Designing a minibinder against an Alcaligenaceae citrate synthase

Target citrate synthase: MFKSDIGGGDADHISIRGYDLVEDLIDKRDFIDVLCLTVLGSFPDANQRRMINMFLVTAADHGLTPSALATRLTLHGAPESMQGAVAAGLLGAGSRYLGVVEYAARFLQQAAADFDGSDEDAEAMAAHAERVVAREREARRRIPGIGHPIHVDADPRSNKILAVATDCGYYGRHCRYVLALAGAASRVFGKPVPLNATGAKAAVLLDMHLTPEFGKGMTLIGRVAGLIAHVIEEREQPISQALWDVASGKRNAG

Starting binder: GKEYLREIALQIIAALIRMYQDFLENDEDEELLYRLYEIQKVARNEDVTEEELEEVLRILLRTYF

Folding the sequences together gives this model.
């Protein structure tokens, strides 16, 4: 007999992971509780809830990004379809735009796993991180999660993320290692290379014992809020026609 | 008008700058980021023309999208 462990119930009630929607969840649990229950199988404790909420907040909206423009342009062609517009905005969630935390987490997970020293041996960790930086530099690849190409000061977003994670008890091996990577890159390139928000989120995610795929999931969930806002704003203050007129004039001239 | 196009261009440029600052895959991405700062200077110039802002938007759409 097929049985999904996520949703269930019968003709008279609905359940999620065995909790009754009406009696146990509605007006008793918040959205983060139910998100964790559905995706992870259990309710979060206060620290886990706090960190997952932060991931969602940081993803909510980043302005007129490629995803936002895809949403607005799709709405322009199909004004009746909010769901199609939002879906179009999410389709670009590869390694670059909405998927960068997943990509960074996969890199960090492997790099930290290859280090077989003690988490407390900062010198050995720094030496290992330098070898990883040198390897990636030789391959002409950038390391996801570290670097700010124009300004070399600290990223205040990463500082805040790590401070909250420390307060929640999630500052562990991956947080130490990603900071070692940033320090190593600074030494190898001869200039400051700070930990950025992507790297901080990736490290905290792994130290929470959550998967890189879960990190991508949180980014998608958070961004839907922003994409819905872009649909509403596009209807009230459209920009798609102006972008089309600019693009069409260039194409017509050519 | 001109200020409408400027606002759209600046909003797109700011979003792209943030995205590239959060993730560079290679040296070509860094070069694309430096171009965004140069394009931003053009869009911010108070003497910029509407035609120049249209060209800014074309460059953004062609290069970054």
């Amino acid at each position: 007999m097929f049985k999904s462990d996520i949703g269930g119930g019968d003709a008279d009630h609905i359940s999620i992971r065995g909790y009754d929607l009406v009696e146990d969840l509605i007006d008793k649990r918040d959205f983060i509780d139910v998100l964790c229950l559905t995706v992870l199988g259990s309710f979060p404790d206060a620290n886990q809830r706090r960190m997952i909420n932060m991931f969602l907040v940081t993803a909510a909206d980043h302005g007129l990004t490629p995803s936002a423009l895809a949403t607005r342009l799709t709405l322009h062609g199909a004004p009746e379809s909010m769901q199609g517009a939002v879906a179009a905005g999410l389709l670009g969630a590869g390694s670059r735009y909405l998927g960068v935390v997943e990509y960074a987490a996969r890199f960090l997970q492997q790099a930290a796993a290859d280090f077989d020293g003690s988490d407390e041996d900062a010198e050995a960790m720094a030496a290992h991180a330098e070898r990883v930086v040198a390897r990636e530099r030789e391959a002409r690849r950038r390391i996801p999660g570290i670097g700010h190409p124009i300004h070399v000061d600290a990223d205040p977003r990463s500082n805040k993320i790590l401070a909250v994670a420390t307060d929640c008890g999630y500052y562990g091996r991956h947080c130490r290692y990603v900071l070692a990577l940033a320090g190593a890159a600074s030494r190898v390139f001869g200039k400051p290379v700070p930990l950025n928000a992507t790297g901080a989120k990736a490290a905290v995610l792994l130290d929470m014992h959550l998967t890189p795929e879960f990190g991508k999931g949180m980014t998608l969930i958070g961004r839907v809020a922003g994409l819905i806002a872009h649909v509403i704003e596009e209807r009230e203050q459209p920009i798609s026609q102006a972008l089309w007129d600019v693009a069409s004039g260039k194409r017509n001239a050519g | 008008g001109k200020e409408y196009l400027r606002e759209i261009a600046l909003q797109i440029i700011a979003a792209l700058i943030r995205m590239y600052q959060d993730f560079l895959e290679n040296d070509e991405d860094e070069e694309l980021l430096y171009r965004l700062y140069e394009i931003q200077k053009v869009a911010r110039n108070e003497d910029v023309t509407e035609e120049e802002l249209e060209e800014v938007l074309r460059i953004l759409l062609r290069t970054y999208f």

All structures and binding outcomes here are computed predictions that would need testing in the laboratory.

How does a candidate with Leu24Lys and Asp27Thr fare against the starting binder?

Prediction: It fares worse. Binder Leu24 rested against target Pro149, whereas lysine lies beside the target's like-charged Arg142. Threonine also gives up binder Asp27's salt bridge to that arginine, so both edits may worsen the charge match.

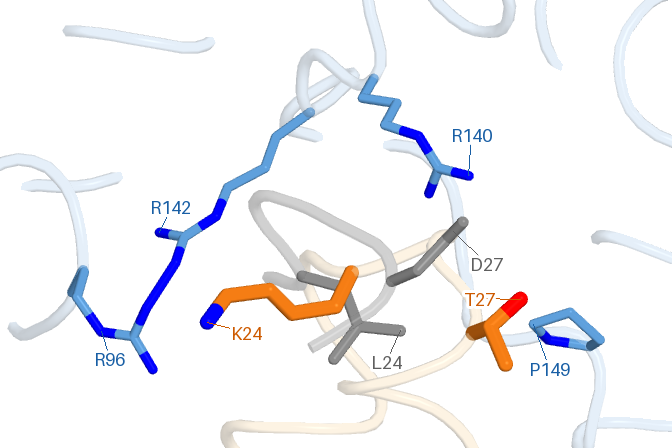
Leu24Lys and Asp27Thr near target Arg142 and Pro149, with old side chains gray, new ones orange and target residues blue. Throughout, dashed lines are the polar contacts of just the one model drawn; the description keeps to bonds found in a majority of the models.

True or false: Glu25Arg changes binding very little.

Prediction: False; binding improves, and this becomes the running best. The binder's loop keeps its backbone hydrogen bond to target Arg142, but trades a salt bridge with target Arg96 for packing against it, despite their like charges. New hydrogen bonds elsewhere, to target Arg96 and Asn196, may outweigh the repulsion.

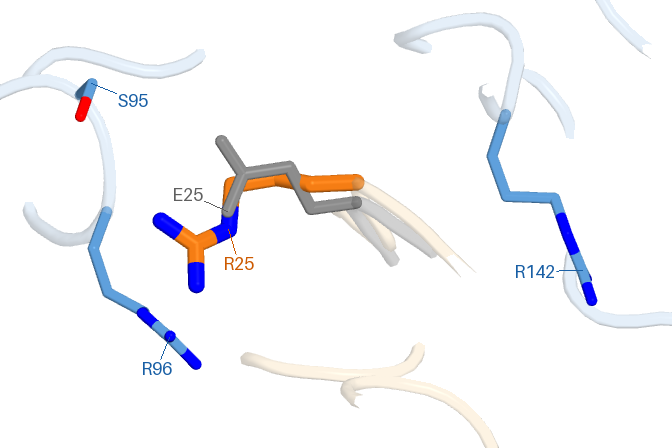
Glu25Arg with target Ser95, Arg96 and Arg142.

Say we engineer in Gln21Ile and Asp29Asn. Gain, loss, or no real change in binding?

Prediction: A large loss. Binder position 21 exchanges a backbone hydrogen bond with target Asn196 for packing against target His151. Neutral asparagine cannot keep binder Asp29's salt bridge to target Arg96. Either edit could be responsible.

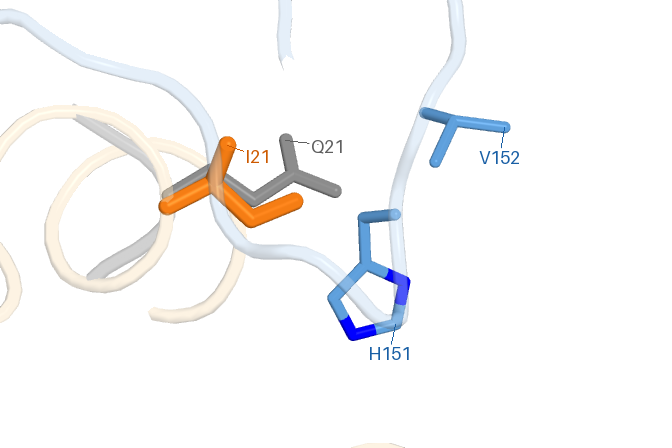
Gln21Ile with target His151 and Val152.

Do Leu24Tyr and Asp29Trp affect binding?

Prediction: They seem to: binding weakens. Tyrosine spreads along target residues Arg141 to Pro144 and adds a hydrogen bond, but tryptophan finds no lasting partner. The salt bridge from binder Asp29 to target Arg96 is again missing, suggesting that this acid is useful.

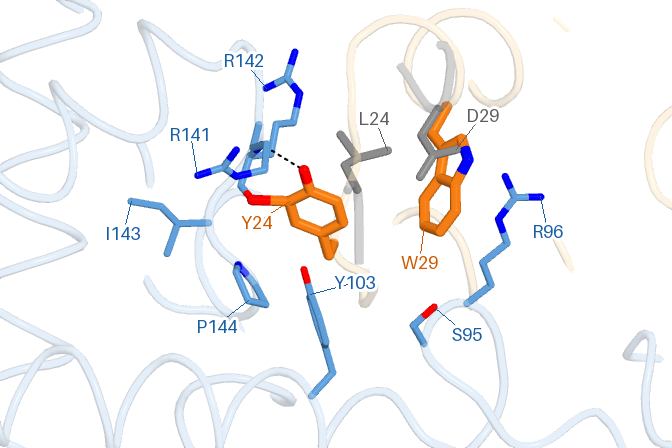
Leu24Tyr and Asp29Trp with target Arg96 and Arg141 to Pro144.

How does the candidate carrying Ile39Phe and Asp47Asn compare with the running best?

Prediction: It fares about equally, and neither edit is kept. Neither binder position engages the target steadily before or after, which probably explains the tolerance.

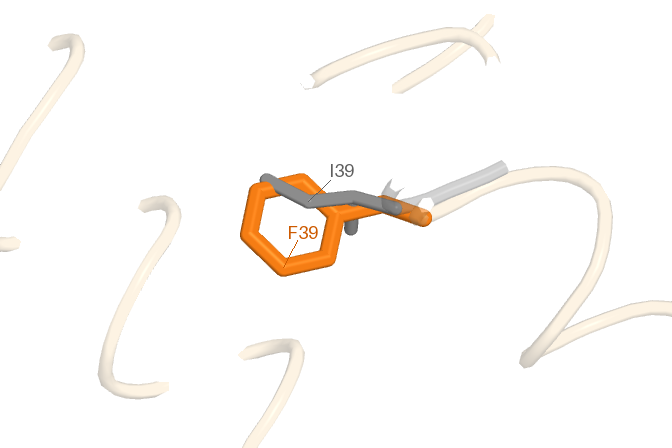
Ile39Phe, with no target residue near enough to draw.

True or false: Tyr4Leu with Phe23Asn changes binding very little.

Prediction: True, and the running best stands. Leucine loses binder Tyr4's hydrogen bond to target Pro238 and its nearby packing. Asparagine gives up the phenyl ring's contacts with target Tyr103 and Pro144, but hydrogen-bonds to the target backbone at Ser95 and Arg96. Losses and gains may cancel.

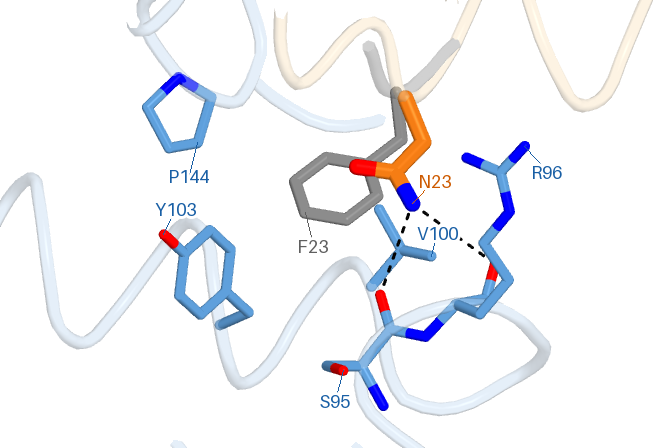
Phe23Asn with target Ser95, Arg96, Val100, Tyr103 and Pro144.

Suppose we introduce Asp22Trp and Arg25Tyr. Gain, loss, or no real change?

Prediction: Loss. Tryptophan lies against target Arg157, where aspartate formed a salt bridge. Tyrosine meets target His148, abandoning binder Arg25's contacts with target Arg96 and Arg142. The new contacts apparently do not repay the old.

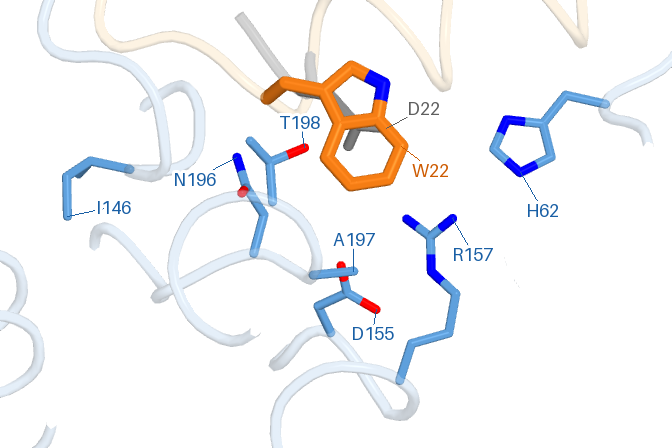
Asp22Trp with target Asp155, Arg157 and Asn196.

Does pairing Phe23Asn with Phe65Leu affect binding?

Prediction: It seems to: binding improves, and both edits join the running best. Asparagine's amide hydrogen-bonds to the backbone of target Ser95, which phenylalanine's ring could not do. Leucine preserves the nonpolar contact with target Pro66 and Leu69. Phe23Asn has now appeared with different partners, but never alone, so its share is uncertain.

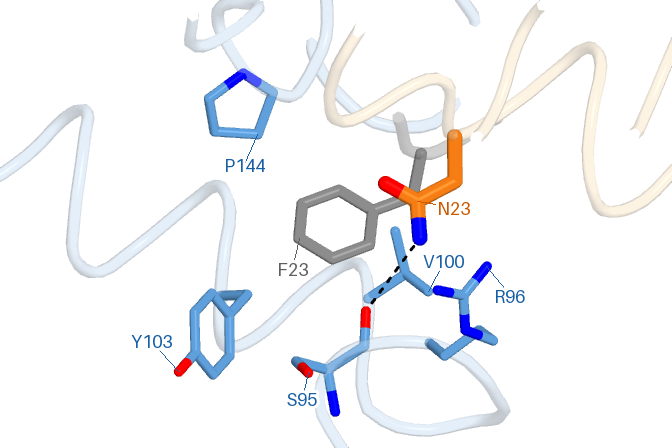
Phe23Asn among target Ser95, Arg96 and Val100.

How does a candidate with Leu57Lys and Arg58Val fare?

Prediction: It fares far worse. Lysine still touches target Val246, but brings a charge to a nonpolar contact. Valine cannot reproduce binder Arg58's hydrogen bond to that residue's backbone. Together they may loosen the hold of the binder's third helix.

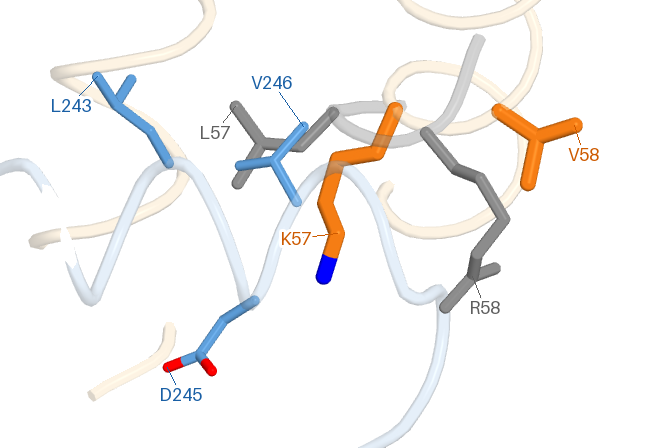
Leu57Lys and Arg58Val with target Leu243, Asp245 and Val246.

True or false: Met19His with Arg25Glu makes little difference.

Prediction: False; binding deteriorates. Histidine retains methionine's contact with target Tyr97 but loses target Thr65 and Pro66. Glutamate restores the salt bridge to target Arg96, yet the backbone hydrogen bond to target Arg142 disappears. How the loop sits may matter more than pairing charges.

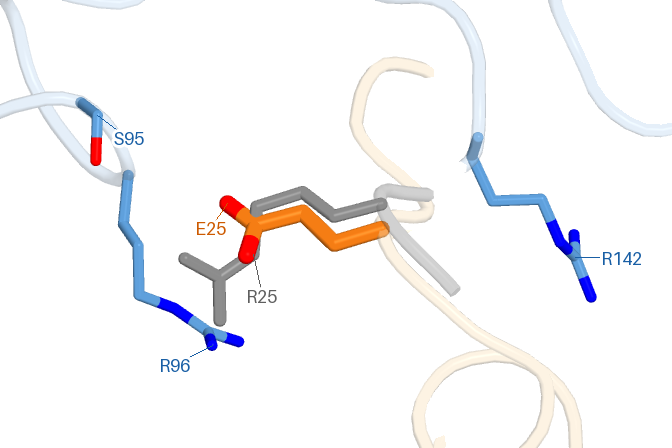
Arg25Glu with target Ser95, Arg96 and Arg142.

Say we make Asn23Ser and Glu30Asn. Gain, loss, or no real change?

Prediction: Loss. The shorter serine only grazes the target, losing asparagine's hold on target Ser95 and Val100. Binder position 30 swaps a salt bridge with target Arg142 for a hydrogen bond to target His148. Binder Asp27 and Asp29 also lose salt bridges, suggesting a wider disturbance.

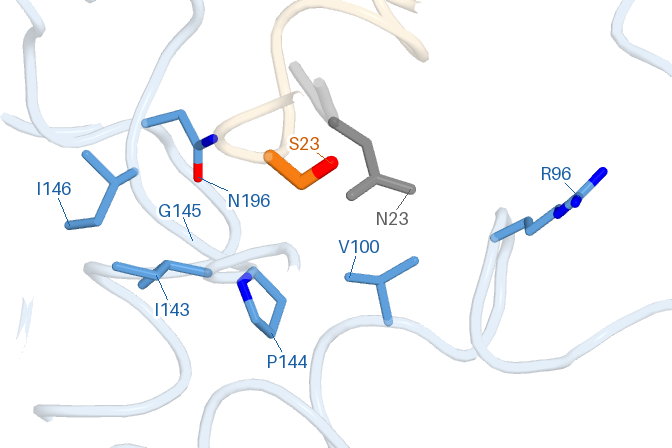
Asn23Ser with target Arg96, Val100, Pro144 and Asn196.

Do Met19Glu and Leu60Ile affect binding?

Prediction: They seem to: binding improves, and both are carried forward. Glutamate keeps only target Tyr97 among methionine's partners, while binder position 60 has no lasting contact either way. Binder Leu16 and Tyr20 now also settle against that tyrosine, so the benefit may be indirect. Neither edit can be credited alone.

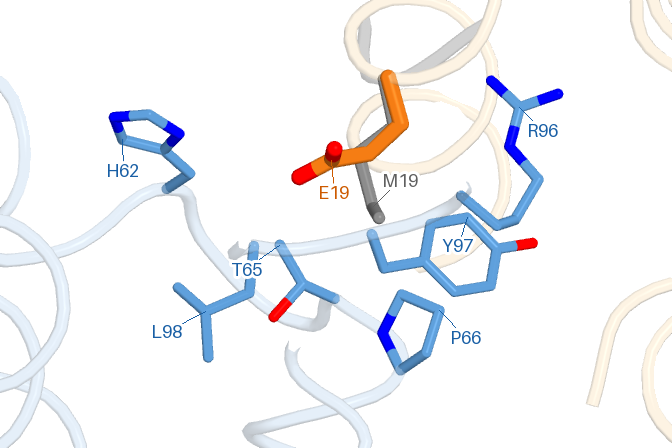
Met19Glu with target Thr65, Pro66 and Tyr97.

How does Leu24Pro with Arg25Asp compare with the running best?

Prediction: It fares far worse. Proline still meets target His148 but restricts the loop's backbone, and aspartate loses the contact with target Arg96 and the backbone bond to target Arg142. Binder Leu16 and Tyr20 also leave target Tyr97, so the disruption seems to reach the first helix.

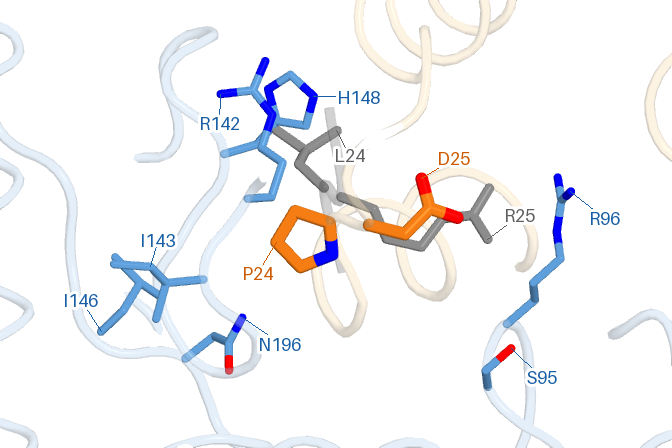
Leu24Pro and Arg25Asp with target Arg96, Arg142 and His148.

True or false: Leu16Trp with Tyr20Gln leaves binding much as it is.

Prediction: False; binding deteriorates sharply. Leucine fitted against target Pro66 and Tyr97, whereas tryptophan, perhaps too bulky, holds neither. Glutamine merely brushes target Tyr97, where binder Tyr20 offered a broad ring to both it and target Arg96.

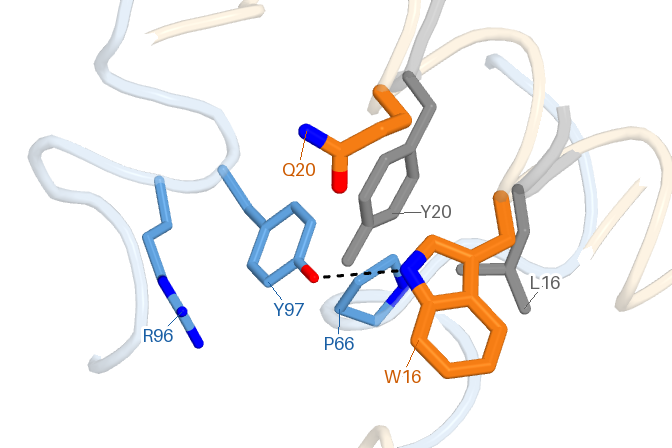
Leu16Trp and Tyr20Gln with target Pro66, Arg96 and Tyr97.

Suppose we add Asn26Ser and Arg44Lys. Gain, loss, or no real change?

Prediction: No real change, and neither is kept. Binder position 26 skims target Arg140 and Arg142 with either side chain, and position 44 has no steady partner. These conservative edits probably have little to disturb.

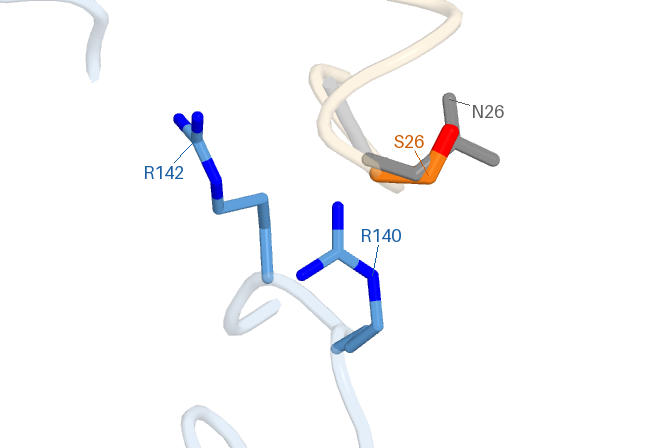
Asn26Ser with target Arg140 and Arg142.

Do Leu33Arg and Tyr64Arg affect binding?

Prediction: They seem to: binding weakens greatly. Binder Leu33 lay against target His148, and binder Tyr64 made a backbone hydrogen bond to target Tyr97. This candidate cannot be placed reliably on the target, so no new contacts are available to explain the loss.

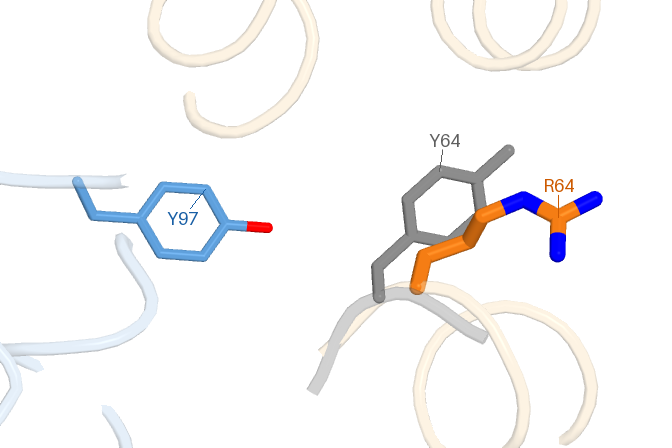
Tyr64Arg with target Tyr97.

How does a candidate with Arg18Tyr and Leu57Asp fare?

Prediction: It fares worse. Tyrosine makes fuller contact with target His62, and aspartate gains a salt bridge to target Arg251, so the contacts do not readily explain the result. One possibility is that target Val246 prefers leucine to a charged neighbor, which also fits the earlier lysine.

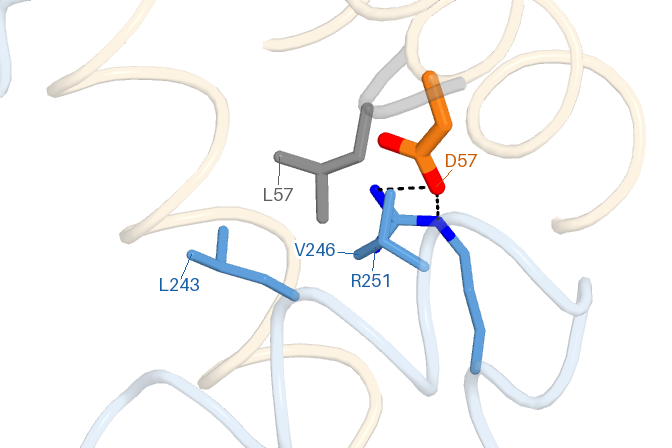
Leu57Asp with target Leu243, Val246 and Arg251.

True or false: Arg18Met with Tyr34Glu changes binding very little.

Prediction: True, so the running best stays. Binder position 18 exchanges a glancing contact with target His62 for one with target Arg157. Glutamate loses binder Tyr34's packing against target Ile150, which appears dispensable in this pairing.

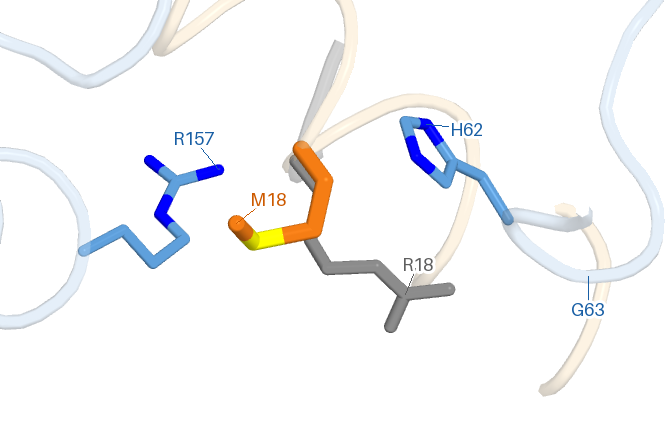
Arg18Met with target His62, Gly63 and Arg157.

The best design overall carries Met19Glu, Phe23Asn, Glu25Arg, Leu60Ile and Phe65Leu. It is predicted to bind far better than the start, with a confidently modelled interface.

Final binder: GKEYLREIALQIIAALIREYQDNLRNDEDEELLYRLYEIQKVARNEDVTEEELEEVLRIILRTYL

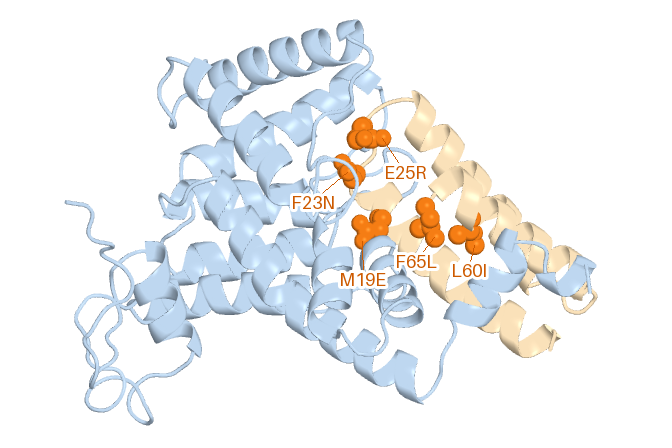
The final complex, with the target pale blue, the binder pale orange and side chains that differ from the start as orange spheres.

What does this target want from a binder? The predictions favor nonpolar side chains, as at binder Ile12, Ala15, Leu16 and Leu65, against the target patch formed by Leu64, Pro66 and Leu69, with binder Leu16, Glu19 and aromatic Tyr20 gathered around target Tyr97. At target Val246, they favor nonpolar packing from binder Leu57 and a hydrogen bond from binder Arg58.

Around the binder's first loop, they favor acids at positions 22, 27, 29 and 30 to meet target Arg157, Arg140, Arg142 and Arg96. Within that loop, the preferred set is hydrogen-bonding Asn23, nonpolar Leu24 and Arg25. That arginine defies simple charge matching and is the only edit tested alone, so the other preferences are less certain.

The predictions argue against removing those acids, putting proline and aspartate at binder positions 24 and 25, charging position 57, pairing tryptophan at 16 with glutamine at 20, or placing arginines at both 33 and 64.